Client: Which surface of the target, a DUF2262 domain-containing protein from Oscillospiraceae, does this 77-residue minibinder cover?

The target sequence is: MGHFVSIRGWIECEEGDIIFIKEIMDNFCRNYTKHFIKEETKKLYQKGWQIPNEFINWSAYIFYGADIREYHTDFIKDQIIAIAASNKEIEGYFHVDDDEGNIKVSWKLYKGELIVSERK

The starting binder is: SDLVKYSADNYVEMLEEIIEYLEEQIADPGNEKYTDALKADATVLIAQAKDVIANTQDKPKMVSLIEQLHAIILAAN

Folding the sequences together gives this model.
């Protein structure tokens, strides 16, 4: 059938970062041209983002969770890379696994970078 | 490129999605984004894509067709 990846994890930021992170997400939905993705598919994948409406003090945690086509992985990965580059204080961690046992990695946001590591 | 790393089945699915999209776009006489030249180019590439899907499923050829079909979409938009 198709090849899918499961992407799930979180981004830790400050309340003041949320508006800029949302703008990055919206820009990718409007302007992503690295690969062809139907507009309805981009909109569907963006529903995997869960952004809090209320905060406990100054910290915010943004979650992503979805199973997407493996060949669309970069649409989410490149957003996370852009988020990491926007503020070196943003941290995060994601598990990325495919449904065929070929991909089992972590994505770690740290000091402006997205670090990809194999998981056992 | 990053596209070369995928299985043949993945490239087939990517081509099928692009073909479906482009056929819908160029079949609409009211779609002003696609010039006659772009429609002609798309028609040739779609035929080649359908042929490679049905016969060889050669990965380098499928990657090249994905890139060329995507370039038509970018040129129209």
């Amino acid at each position: 059938m198709g090849h899918f990846v499961s992407i799930r994890g979180w981004i830790e930021c400050e309340e003041g970062d949320i508006i800029f992170i949302k703008e990055i997400m919206d820009n990718f939905c409007r302007n992503y041209t690295k690969h062809f993705i139907k507009e309805e598919t981009k909109k569907l994948y963006q529903k995997g983002w869960q952004i809090p409406n209320e905060f406990i003090n100054w910290s915010a945690y943004i979650f992503y969770g979805a199973d997407i086509r493996e060949y669309h992985t970069d649409f989410i990965k490149d957003q996370i890379i852009a988020i990491a580059a926007s503020n070196k204080e943003i941290e995060g961690y994601f598990h990325v696994d495919d449904d065929e046992g070929n991909i089992k990695v972590s994505w770690k946001l740290y000091k402006g970078e997205l670090i990809v590591s194999e998981r056992k | 490129s990053d596209l070369v790393k995928y299985s043949a089945d993945n490239y087939v699915e990517m081509l099928e999605e692009i073909i479906e999209y482009l056929e819908e776009q160029i079949a609409d006489p009211g779609n002003e984004k696609y010039t006659d030249a772009l429609k002609a180019d798309a028609t040739v590439l779609i035929a080649q894509a359908k042929d490679v899907i049905a016969n060889t499923q050669d990965k380098p050829k499928m990657v090249s067709l994905i890139e060329q079909l995507h370039a038509i979409i970018l040129a129209a938009n």

Consultant: Mainly a target loop carrying T33, K34, H35, F36 and K38, together with R69 on a strand and E70, Y71, H72 and D74 on a helix. The binder meets this surface with its first and third helices and its opening loop. Every structure and outcome here is computed, and nothing said about binding comes from a measurement.

Client: What does L38Q do to the binder?

Consultant: The mutant comes out ahead in the prediction and becomes the working design, the one on which further changes are made. Binder position 38 is in the second helix, where neither leucine nor glutamine keeps in touch with the target, so contacts at this position do not explain the gain.

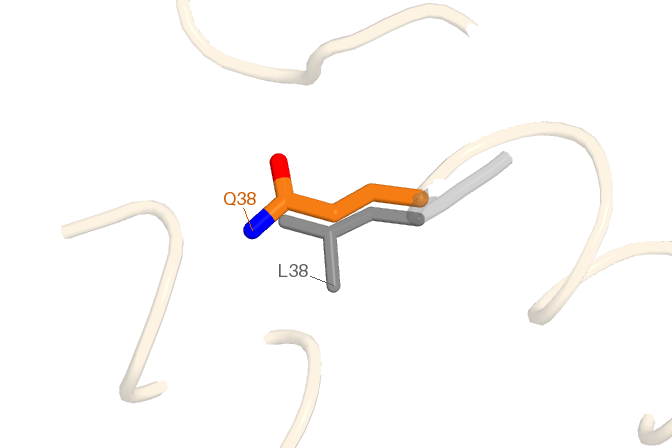
Close-up of L38Q, with the old side chain gray and the new one orange; target residues, blue where shown, are too distant to appear. The close-ups each come from a single predicted structure, whose polar contacts are dashed; the description keeps to bonds found in a majority of the models.

Client: What about L74F?

Consultant: It is about level by the score, so L74 stays. In the binder's third helix, leucine rests against target T33. The larger phenylalanine also reaches target H35 and F36, and binder H70 gains a hydrogen bond to the F36 backbone, yet these extra contacts bring no clear advantage.

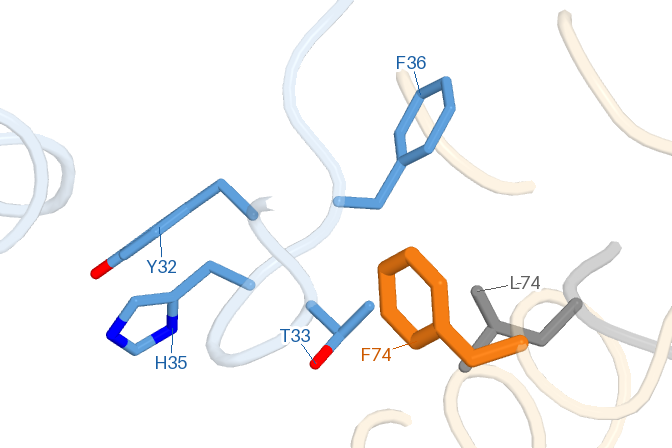
L74F beside target Y32, T33, H35 and F36.

Client: And D2F?

Consultant: The prediction hardly moves, and the change is set aside. Aspartate in the binder's opening loop only grazes target D74, and phenylalanine only grazes target H35, while binder L3 loses its contact with H35. The new ring seems to find little to settle against.

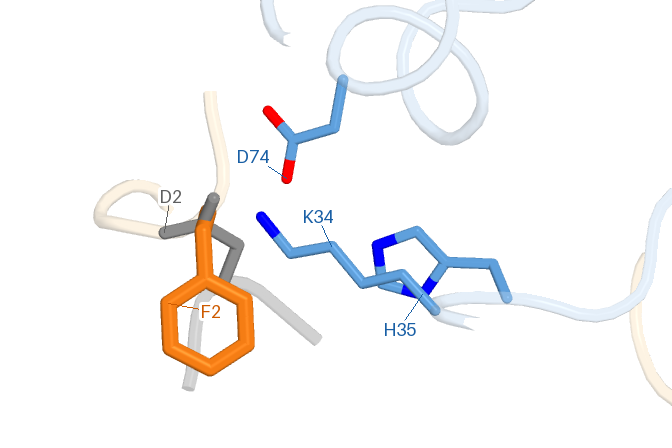
D2F with target K34, H35 and D74.

Client: How does L74R fare?

Consultant: It is inferior by the score, and leucine is retained. Arginine merely brushes target T33, where leucine sits against it, and binder L3 again leaves target H35. Since phenylalanine is tolerated here, the position appears to prefer a hydrophobic side chain to a long, charged one.

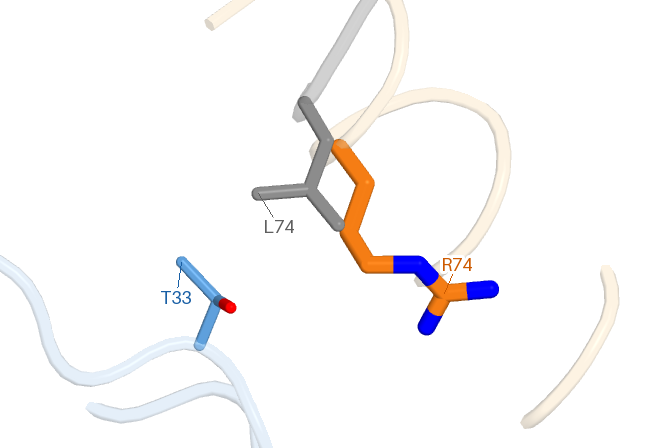
L74R next to target T33.

Client: What happens with Y6F/E17D/S64E?

Consultant: This mutant is more likely to bind, by the model, and all three changes enter the working design. In the binder's loop, F6 lies against target E70 and Y71 just as tyrosine does. In the first helix, E17 only skims target F36, K38, Y71 and H72, whereas the shorter D17 rests against K38 and forms a salt bridge with it. Binder position 64, in the third helix, has no lasting contact either way, and binder L3 loses target H35. The salt bridge is a plausible cause, but the changes arrive together and none can take the credit.

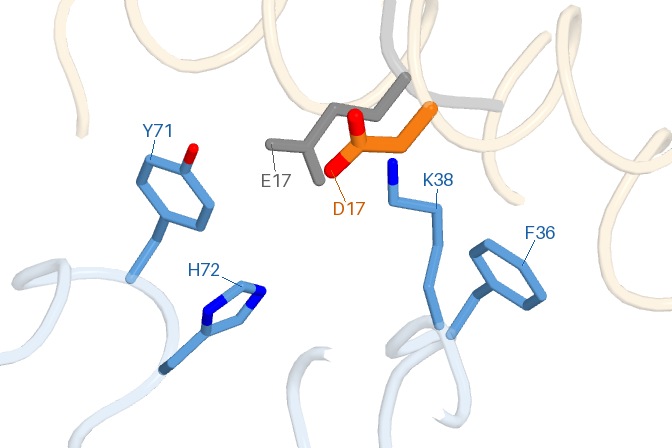
E17D among target F36, K38, Y71 and H72.

Client: What is the effect of E13Q?

Consultant: It comes out far behind in the prediction and is dropped. Binder E13, in the first helix, forms a salt bridge with target R69 and both hydrogen-bonds to and lies against target Y71. Glutamine is similar in size but neutral: it hydrogen-bonds to R69 and the backbone of target M1, gives up Y71, and the binder shifts. The negative charge probably helps hold the binder in place.

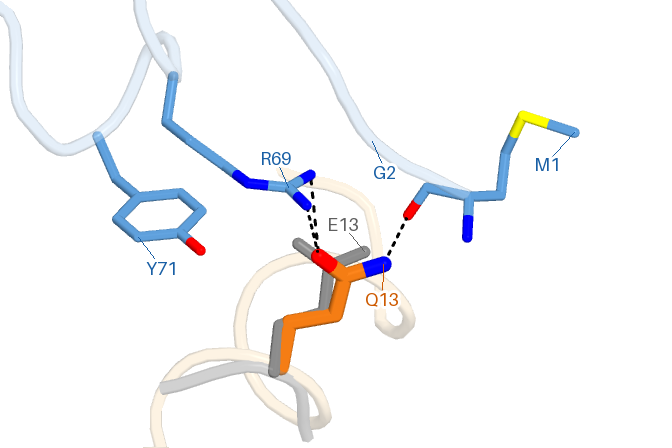
E13Q with target M1, G2, R69 and Y71.

Client: How about H70E?

Consultant: By the model, it is much less likely to bind, so H70 stays. This histidine in the binder's third helix sits against target H35 and F36. With glutamate, the binder cannot be placed reliably, leaving no new contacts to read. A ring may suit those two target rings better than a carboxylate, which is costly to shield from water.

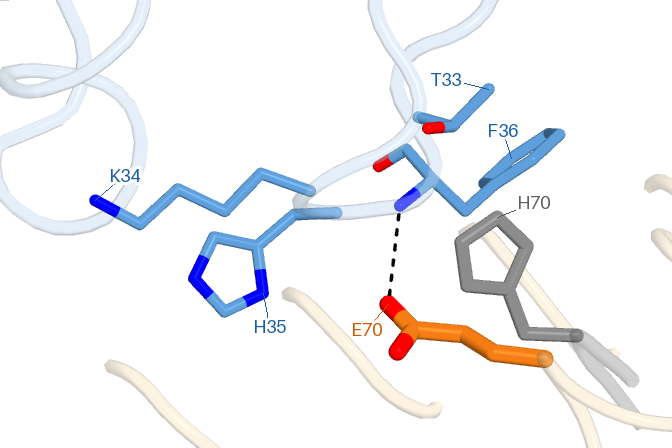
H70E with target T33, K34, H35 and F36.

Client: Where does I18L land?

Consultant: Roughly even in the prediction, and the working design keeps I18. Both side chains reach from the binder's first helix to target F36, suggesting that either hydrophobic shape serves.

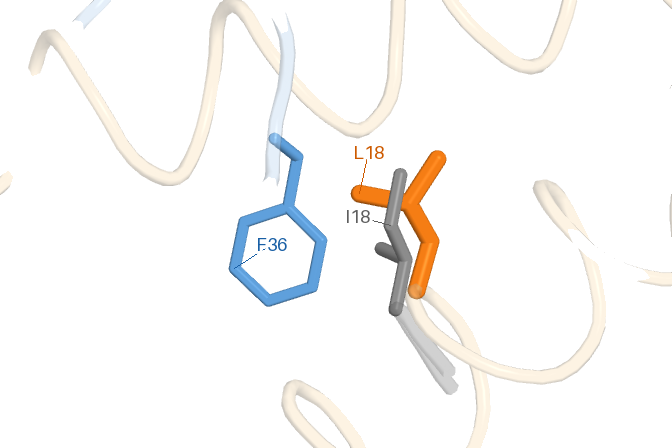
I18L beside target F36.

Client: And S1T?

Consultant: The score is essentially unchanged, so serine remains. At the very start of the binder's loop, neither small hydroxyl side chain holds a contact with the target.

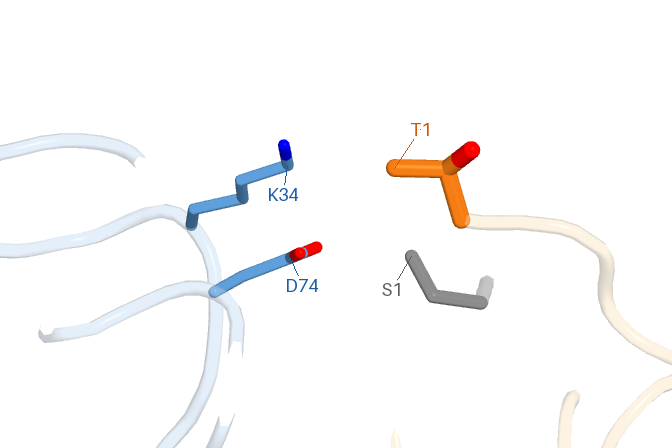
S1T with target K34 and D74.

Client: What comes of S1H/D2N/E13Q?

Consultant: The combination is inferior by the score and is not kept. Binder positions 1 and 2 have no stable target contact before or after. Q13 lies against target R69 and Y71, but its link to R69 is a hydrogen bond in place of a salt bridge, and the hydrogen bond to Y71 is gone. Binder D17 also loses its salt bridge to target K38. E13Q is the likely cause given its effect alone, though why the setback is smaller here is uncertain.

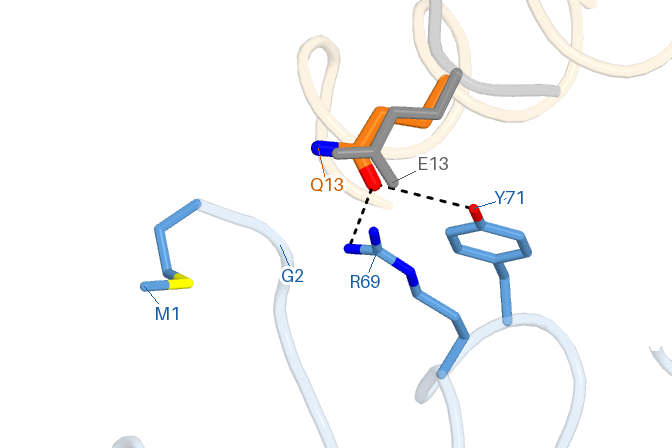
E13Q in the triple mutant, with target M1, G2, R69 and Y71.

Client: What about E13G/M14Q/H70E?

Consultant: This mutant falls far behind in the prediction and is discarded. The changes remove the binder side chain that pairs with target R69, put a polar amide where first-helix M14 meets target Y71, and replace the histidine against target H35 and F36. No dependable arrangement of the complex emerges. H70E alone has a similar effect, so this says little about the other two changes.

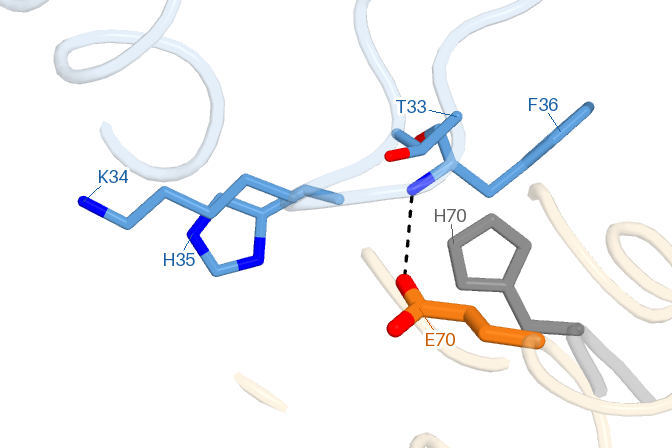
H70E in the triple mutant, with target T33, K34, H35 and F36.

Client: How does E13F compare?

Consultant: It is less likely to bind, by the model, and E13 stays. Phenylalanine lies against target M1, G2 and Y71, and binder N10 gains a hydrogen bond to target E70. Those contacts apparently cannot make up for glutamate's salt bridge to target R69 and hydrogen bond to Y71.

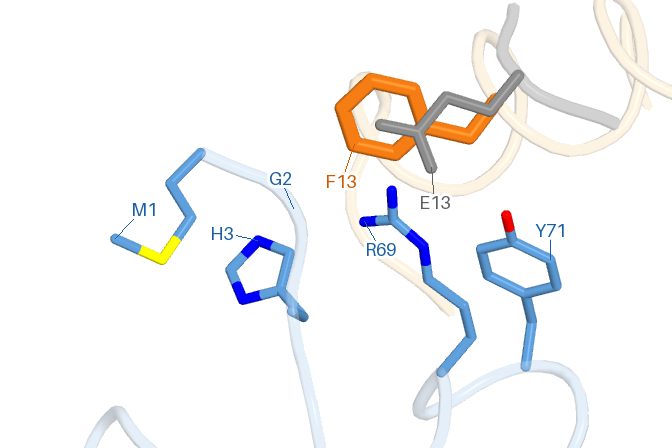
E13F among target M1, G2, H3, R69 and Y71.

Client: And D17F?

Consultant: By the score it is far inferior, so D17 is kept. Aspartate pairs with the positive charge of target K38, whereas with phenylalanine the binder has no trustworthy placement. The lost charge, the added bulk or both could be responsible.

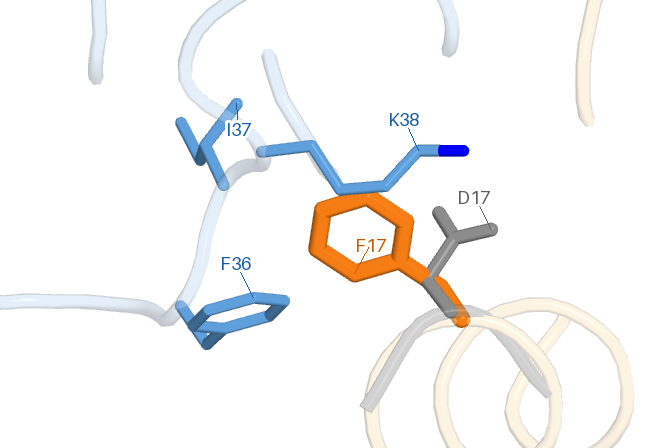
D17F laid onto the working design's pose, with target F36, I37 and K38.

Client: What does N10S do?

Consultant: It is superior by the score and joins the working design. Asparagine and serine both rest against target Y71 from the binder's first helix. A smaller side chain may fit more easily beside that ring, but the contacts show no difference that accounts for the gain.

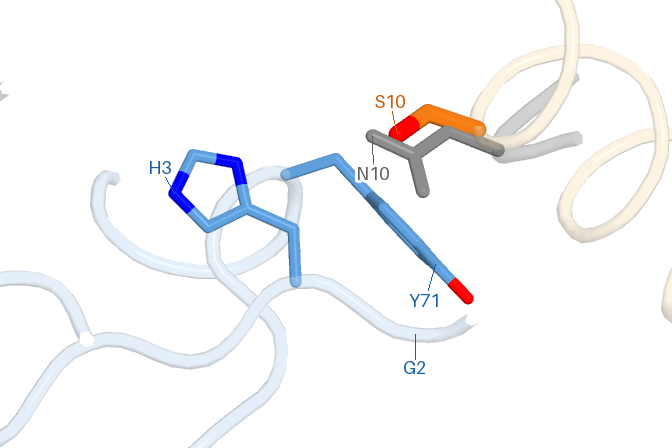
N10S with target G2, H3 and Y71.

Client: With S10 in place, what does H70E give?

Consultant: A mutant that comes out far behind in the prediction and is not adopted. This time the contacts can be read: glutamate touches target H35 and F36 as histidine does, and adds a hydrogen bond to the F36 backbone. The contacts alone do not explain the loss, but both single mutants fit the idea that a negative charge is unwelcome against this aromatic patch.

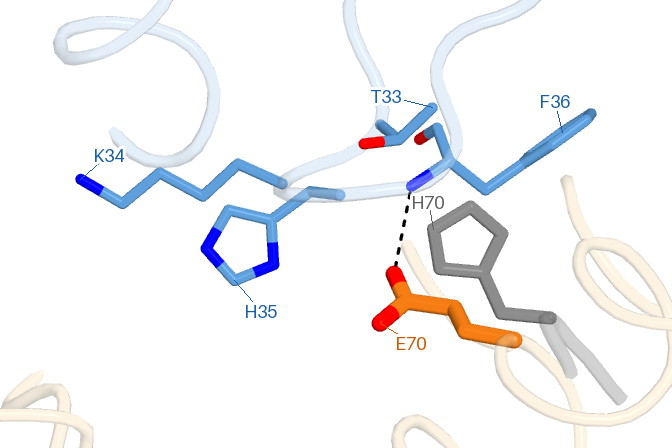
H70E alongside target T33, K34, H35 and F36.

Client: How does E20N turn out?

Consultant: The model makes it less likely to bind, so E20 remains. Glutamate in the binder's first helix forms a salt bridge with target K38, while the shorter, neutral asparagine scarcely reaches that lysine. Losing the charge pair is the probable cost.

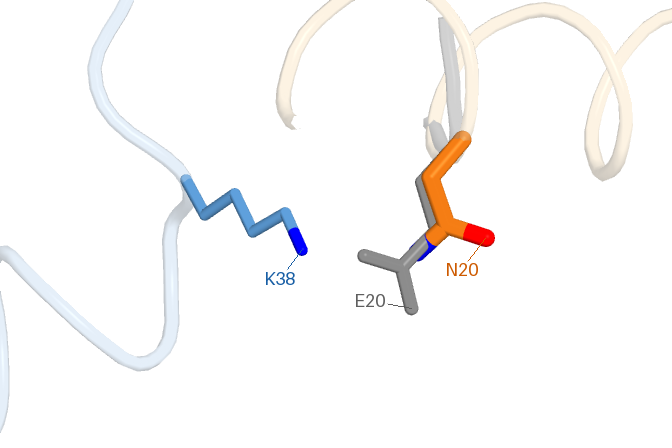
E20N beside target K38.

Client: And E13Q on the present working design?

Consultant: It is far inferior by the score, and glutamate stays. Q13 still lies against target Y71 but no longer hydrogen-bonds to it, and the salt bridge to target R69 becomes a hydrogen bond. Binder D17 leaves target K38, losing that salt bridge, and hydrogen-bonds to Y71, while binder S10 gains a hydrogen bond to target E70. New hydrogen bonds seem a poor exchange for the charge pairs.

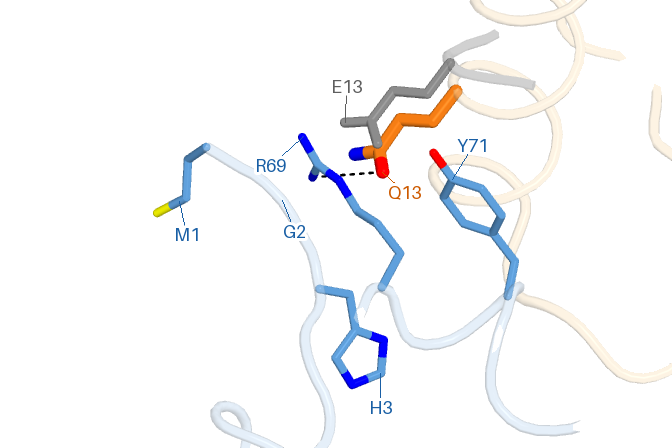
E13Q with target M1, G2, H3, R69 and Y71.

Client: What about Y11L?

Consultant: It comes out ahead in the prediction and is carried into the working design. Neither residue at this first-helix position has a lasting target contact. Elsewhere, binder F6 now meets target H35, and binder D2 hydrogen-bonds to H35 while approaching the like charge of target D74. Binder D17 loses its salt bridge to target K38. Leucine may act indirectly by altering how the binder sits, but these mixed effects do not settle the reason.

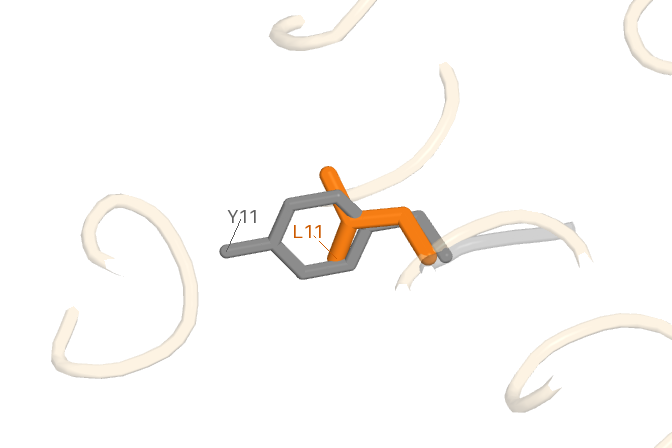
Y11L, with no target residue near enough to be drawn.

Client: Which design is best overall?

Consultant: The one carrying Y6F/N10S/Y11L/E17D/L38Q/S64E. By the model it is far more likely to bind than the starting binder, and its interface is predicted with confidence.

Its sequence is: SDLVKFSADSLVEMLEDIIEYLEEQIADPGNEKYTDAQKADATVLIAQAKDVIANTQDKPKMVELIEQLHAIILAAN

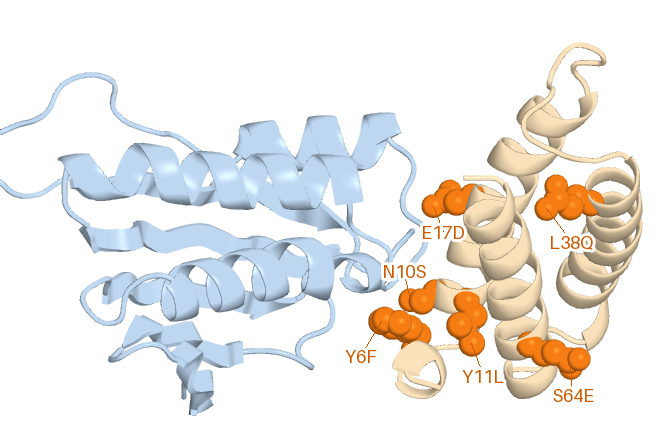
The whole final complex, with the target pale blue, the binder pale orange and the side chains that differ from the start as orange spheres.

Client: So what does this target want from a binder?

Consultant: The predictions favor acidic side chains facing its positive charges. The clearest case is binder E13, which engages target R69 and Y71, followed by binder E20 against target K38. Binder D17 also rests on K38, although its salt bridge is absent from the best design. Binder K5 pairs with target D74, but no mutant tests it.

They also favor covering the target's aromatic residues. Binder F6, a small S10 and M14 surround target Y71, while binder I18, Y21, H70 and I73 gather on target F36, with H70 also meeting target H35. Binder L74 covers target T33. Leucine at binder position 18 or phenylalanine at 74 does about as well, and positions off the interface matter too, as L11 and Q38 show.

The predictions disfavor glutamine or phenylalanine at binder position 13, phenylalanine at 17, asparagine at 20, glutamate at 70 and arginine at 74. Extra contacts alone are no guide, since several mutants gain hydrogen bonds and still come out behind.